Biochemist: The target is a DUF982 domain-containing protein from Phyllobacteriaceae: MNDRMFDSPVFVKDGTSLIQEIACLEDALEFLYEWPRNRRGPIYDTALRACQRAFDGDYPLSAARQAFAGFAKAARILEEVATPLPWMAVKSGHSGGLAT

The starting design is a 76-residue minibinder: DEELSEEELEELKKRFEKAKKKAEELKKKKRSPKAKESLEDMLEIFVSSAKKAKNAEDLAIIVKLFENFIKAFANQ

Backbone model:
């Protein structure tokens, strides 16, 4: 059984010039779990809980995606392009990350 | 950077209260214990988040998320 896939990915800036693709609930949860504690505000709390509930099947997937996107917008990391431009460095989810 | 006018802030508060009333109606519908708990948990979080919003831009985001949640949950 695979993670739940969003209808379309959410693209976020990862604090460098890289664009990270958040394509499913697992990607969103991994991103939220790594988010710095001192930057976790009320919108973060909402998004985390929404994604957790959606992963358990108790919350609509589309609403969880929107909650994550709202968090990203509030954190000023939301990339609003529908499709990454060819010159943008995009990695899929957390599992697509580079070796350190 | 620009603060919302007092009129825009009041409109956001009205939208939030309307969504809260809709959420109370959804709580009355028959659902599994887990779905009911999820609805109540999220409602509490949306209310808490709106109270903690640092500015009108954050409040607007919270209100939009709440409205989207209610719409999606009602169509579930």
């Amino acid at each position: 059984m695979n993670d739940r896939m969003f209808d379309s990915p959410v693209f976020v800036k990862d604090g460098t010039s890289l664009i990270q693709e958040i394509a499913c609930l697992e990607d969103a949860l991994e991103f939220l779990y790594e988010w710095p504690r001192n930057r976790r505000g009320p919108i973060y709390d909402t998004a985390l809980r929404a994604c957790q509930r959606a992963f358990d099947g108790d919350y609509p997937l589309s609403a969880a995606r929107q909650a994550f996107a709202g968090f990203a917008k509030a954190a000023r990391i939301l990339e609003e392009v529908a499709t990454p431009l060819p010159w943008m460095a995009v990695k899929s989810g957390h599992s697509g990350g580079l070796a350190t | 950077d620009e603060e919302l006018s007092e009129e825009e802030l009041e409109e956001l508060k009205k939208r939030f209260e309307k969504a809260k009333k809709k959420a109370e109606e959804l709580k009355k519908k028959k659902r599994s214990p887990k779905a009911k708990e999820s609805l109540e948990d999220m409602l509490e979080i949306f209310v808490s988040s709106a109270k903690k919003a640092k500015n009108a831009e954050d409040l607007a985001i919270i209100v939009k998320l709440f409205e989207n949640f209610i719409k999606a949950f009602a169509n579930q």

How does it sit?

Structural biologist: Its second and third helices face the target. On helix 2, M42 lies against target R49, A50 and Y59, D41 forms salt bridges with target R49 and R53, and S49 hydrogen-bonds to target T46 and the P42 backbone. Helix 3 reaches from target I43 across A67 to P60. All structures and outcomes here are computed predictions, and none is an experimental measurement.

Biochemist: What happens with binder mutations S to R at position 38 and A to I at position 72?

Structural biologist: S38 hydrogen-bonds to the backbone of target D58, and A72 rests on target P60. The design ranks far lower, with no reliable placement on the target. Either larger side chain might crowd its site.

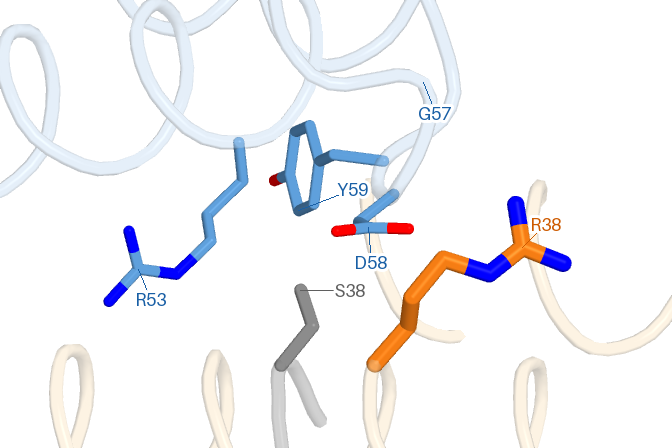
S to R at binder position 38, with the old side chain gray, the new one orange, and target R53, G57, D58 and Y59 blue. The close-ups each come from a single predicted structure, whose polar contacts are dashed; the text follows the consensus of the predictions, so the two can differ.

Biochemist: And I to V at position 45 with I to Y at position 62?

Structural biologist: I45 contacts target T46 and R49, while I62, on helix 3, meets target I43. The modelled interface deteriorates. V45 keeps the same partners and Y62 adds a hydrogen bond to the target's P42 backbone, so the contacts don't explain the decline.

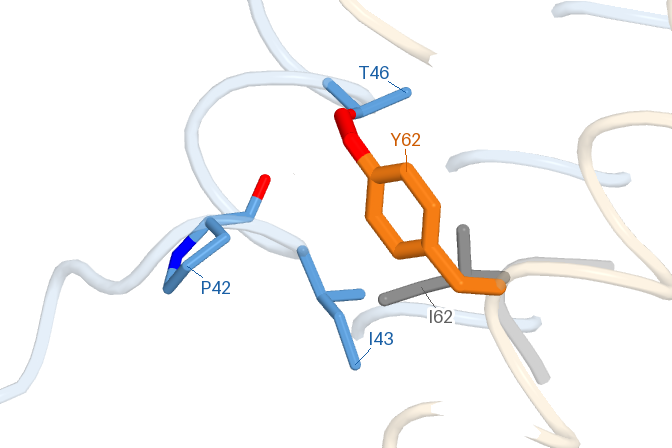
I to Y at binder position 62, beside target P42, I43 and T46.

Biochemist: What about K to L at position 52 and A to W at position 72?

Structural biologist: K52 leans on target P42, and A72 on target P60. This ranks far below the incumbent, still the starting design, and no dependable complex emerges. Tryptophan may be too bulky there, though leucine could also be responsible.

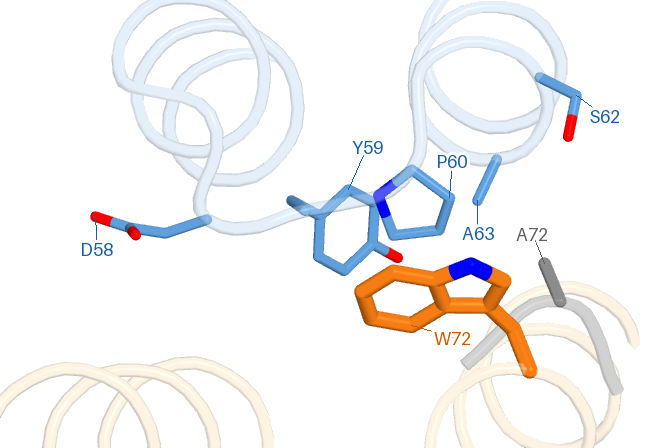
A to W at binder position 72, near target P60, S62 and A63.

Biochemist: Suppose the only mutation is I to V at position 45.

Structural biologist: That trims a carbon from the side chain against target T46 and R49. The design ranks higher and becomes the incumbent. Valine touches both residues too, perhaps fitting more comfortably. This points to tyrosine at binder position 62 as the liability in the earlier pair.

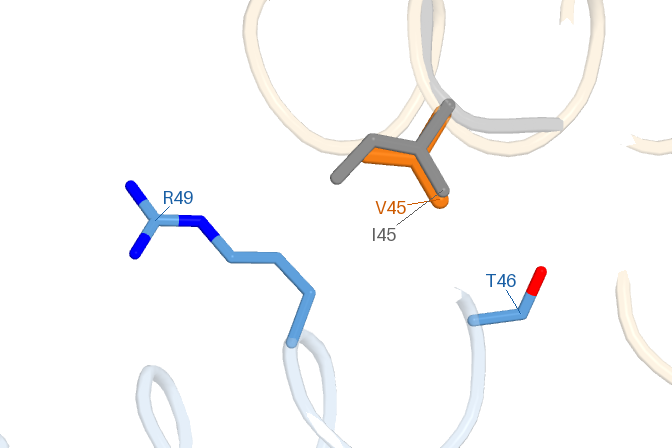
I to V at binder position 45, by target T46 and R49, with the old binder laid onto the new pose.

Biochemist: How about M to W at position 42 and A to M at position 72?

Structural biologist: M42 nestles among target R49, A50 and Y59, and A72 touches target P60. The ranking falls sharply, leaving no trustworthy pose. A rigid indole may not fit where flexible methionine does, but the mutations aren't separated.

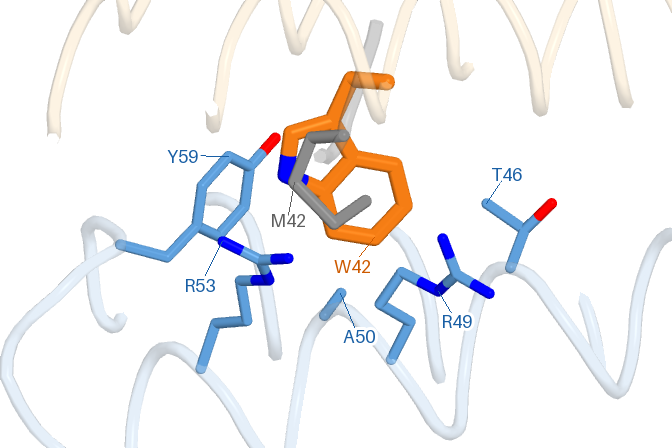
M to W at binder position 42, among target R49, A50, R53 and Y59.

Biochemist: And M to K at position 42 with E to T at position 57?

Structural biologist: M42 occupies that same site. E57 pairs with target R76 in the starting design but has no steady partner in the incumbent. This design ranks far lower and cannot be placed with confidence. Lysine would bring positive charge beside target R49 and R53, a plausible cause.

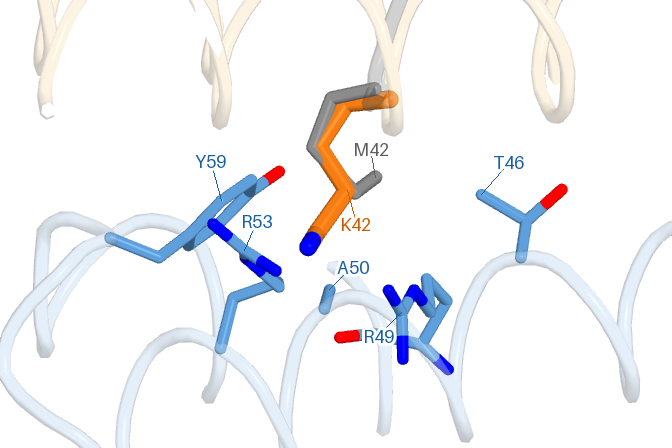
M to K at binder position 42, near target R49, R53 and Y59, with the variant laid onto the earlier design's pose.

Biochemist: What do E to I at position 8 and L to N at position 65 do?

Structural biologist: E8, on helix 1, has no consistent target contact, whereas L65 lies on target Q66 and A67. The modelled interface deteriorates. I8 stays out of contact, N65 only grazes target T46, Q66, A67 and G70, and binder S49 loses its hydrogen bond to target T46. A polar amide probably replaces leucine's packing poorly.

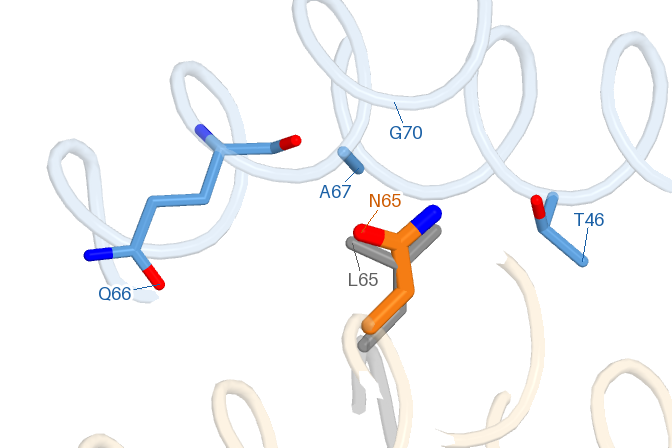
L to N at binder position 65, facing target T46, Q66, A67 and G70.

Biochemist: Consider A to G at position 72 and F to M at position 73.

Structural biologist: Both original residues meet target P60 from the end of helix 3. The modelled interface improves, and both mutations join V45 in the incumbent. G72 just brushes that proline, M73 stays against it, and binder S38 gains contact with target R53. Less bulk may let the helices settle, although neither mutation can take sole credit.

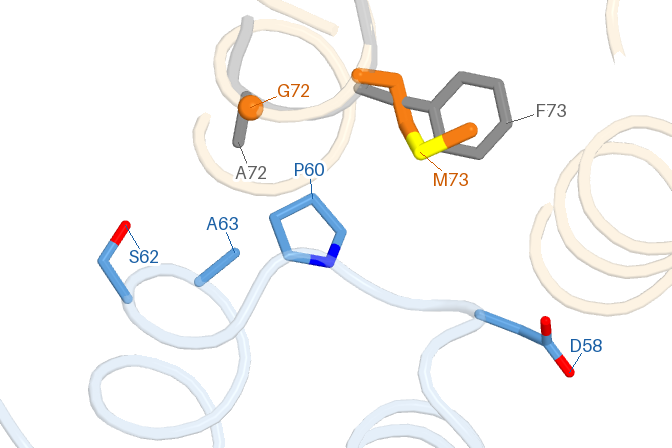
A to G at binder position 72 and F to M at position 73, near target D58, P60, S62 and A63.

Biochemist: What about K to E at position 13?

Structural biologist: K13 sits on helix 1 without a regular target partner. The ranking is essentially unchanged, and the incumbent stays. Glutamate finds no partner either, presumably being too distant for the charge reversal to matter.

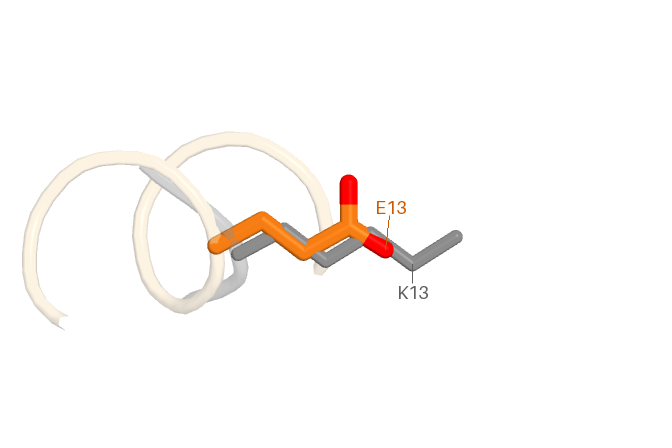
K to E at binder position 13, with no target residue close enough to draw.

Biochemist: And E to N at position 37 with M to E at position 42?

Structural biologist: E37 skims target R53, and M42 contacts target R49, A50 and Y59. The design ranks far lower. N37 makes no lasting contact. E42 forms salt bridges with target R49 and R53 but leaves A50, while binder D41 loses its bridge to target R49. The new carboxylate may compete with its neighbor while sacrificing nonpolar packing.

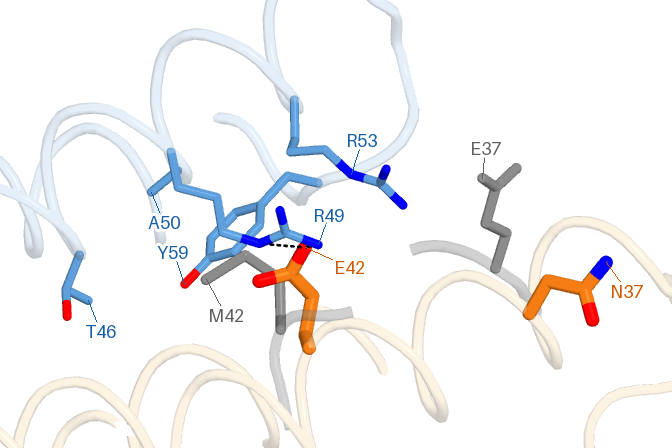
M to E at binder position 42 and E to N at position 37, with target R49, A50, R53 and Y59.

Biochemist: How do M to L at position 42 and L to V at position 65 fare?

Structural biologist: M42 has those same partners, and L65 now rests on target A67. The modelled interface deteriorates greatly. L42 touches target R49, R53 and Y59 but misses A50, and V65 keeps target A67. Binder S38 loses its hydrogen bond to target D58, and binder F69 and M73 come off target P60. Shape seems to matter even among hydrophobic residues, though either mutation could be responsible.

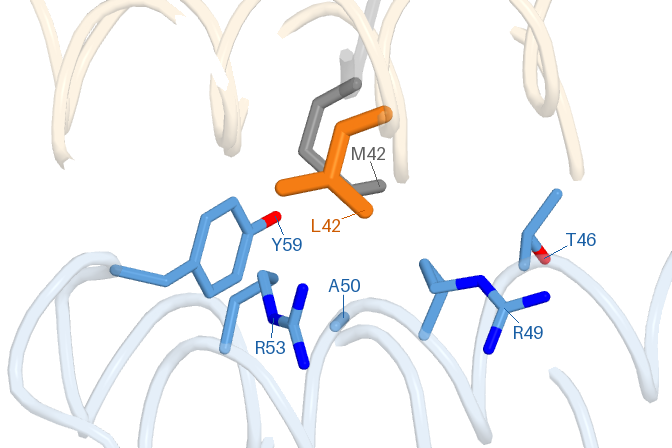
M to L at binder position 42, beside target R49, A50, R53 and Y59.

Biochemist: What of D to N at position 41 and G to E at position 72?

Structural biologist: D41 bridges target R49 and R53, while G72 scarcely reaches target P60. This one ranks lower. N41 still touches target R53, but the salt bridges vanish. E72 contacts target P60 and A63 and hydrogen-bonds to S62. Those gains may not repay the lost charge pairing, or the added bulk may itself cost something.

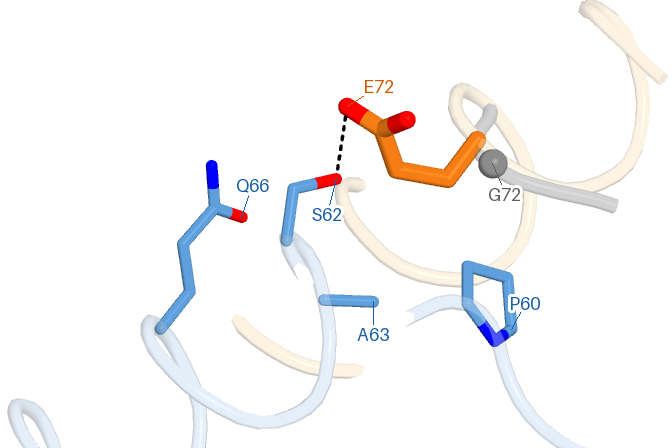
G to E at binder position 72, near target P60, S62, A63 and Q66.

Biochemist: And S to L at position 49 with E to R at position 57?

Structural biologist: S49 hydrogen-bonds to target T46 and the P42 backbone, and E57 pairs with target R76 in this incumbent. The design ranks much lower, with no credible docking. Leucine's side chain cannot make those hydrogen bonds, and arginine would face a like charge, so both are suspects.

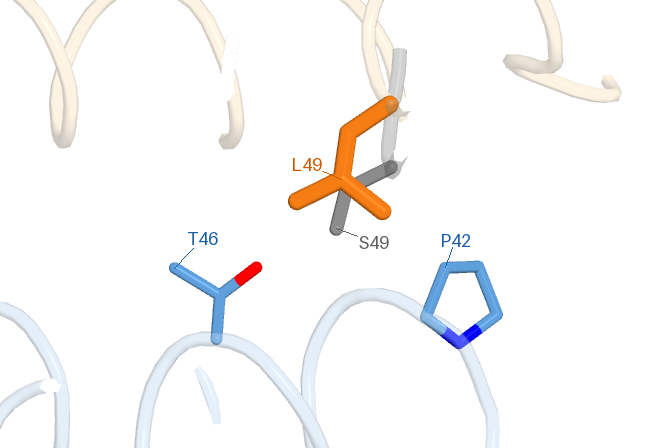
S to L at binder position 49, beside target P42 and T46.

Biochemist: What about D to E at position 41 and L to I at position 65?

Structural biologist: D41 pairs with target R49 and R53, and L65 touches target A67. Ranking higher, this design becomes the incumbent. E41 preserves the salt bridges, and I65 reaches target T46 as well as A67. Binder I61 gains target K73 and binder K64 gains target Q66, though binder S38 leaves target R53. The longer acid, the different branching or both may improve the fit.

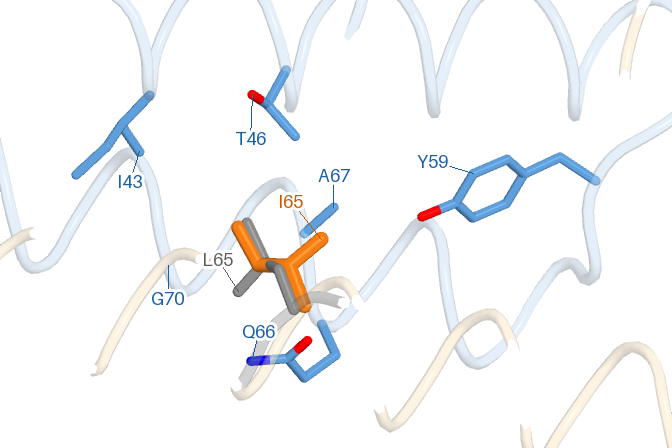
L to I at binder position 65, among target I43, T46, Q66 and A67.

Biochemist: How does K to G at position 64 fare?

Structural biologist: K64 lies against target Q66. The design ranks about level, so the incumbent remains. G64 hardly reaches that glutamine, while binder N68 picks up target A63. The lysine contact appears dispensable, or its loss is offset.

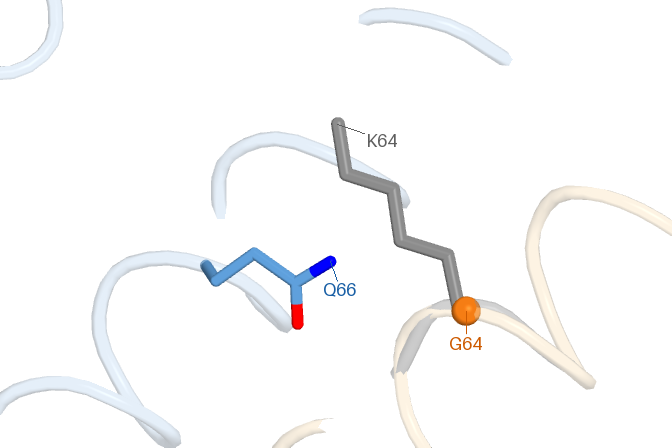
K to G at binder position 64, beside target Q66.

Biochemist: And E to G at position 44 with A to V at position 53?

Structural biologist: Neither E44, on helix 2, nor A53, in the following loop, steadily contacts the target. The ranking hardly moves, and neither mutation is kept. G44 stays out of contact, V53 meets target P42 and I43, and binder I62 gains target T46. The contacts don't explain why this extra packing brings no benefit.

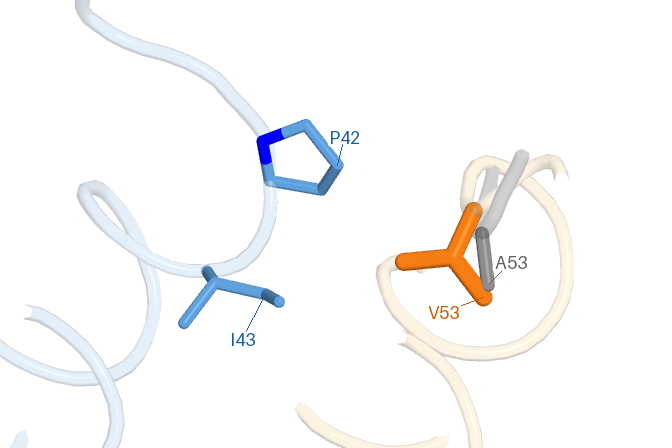
A to V at binder position 53, near target P42 and I43.

Biochemist: Which design is best overall?

Structural biologist: The incumbent carrying E41, V45, I65, G72 and M73. It ranks far higher than the start, and its interface is confidently predicted. Its sequence is: DEELSEEELEELKKRFEKAKKKAEELKKKKRSPKAKESLEEMLEVFVSSAKKAKNAEDLAIIVKIFENFIKGMANQ

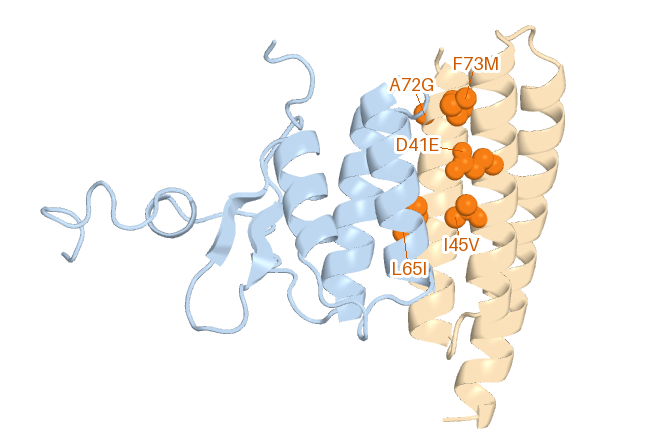
The whole final complex, with the target pale blue, the binder pale orange and side chains that differ from the start as orange spheres.

Biochemist: So what does this target want from a binder?

Structural biologist: On helix 2, the predictions favor an acid at position 41 facing target R49 and R53, and methionine at 42 reaching target A50 and Y59. They favor compact valine at 45, the only improvement traced to a single mutation, and serine at 49 to hydrogen-bond with target T46 and the P42 backbone.

On helix 3, they favor isoleucine at 65 against target T46 and A67, and glycine at 72 together with methionine at 73 beside target P60. The best design also retains I61 and I62 on target I43, F69 on target Y59 and P60, and E57 opposite target R76.

They argue against tyrosine at binder position 62 and against replacing M42, since designs with tryptophan, lysine, glutamate or leucine there all rank far lower. Arginine at 38, asparagine at 41, leucine at 49, asparagine or valine at 65 and large residues at 72 also look unfavorable. Those mutations, like the replacements of M42, appear only in pairs, so their individual costs remain inferences.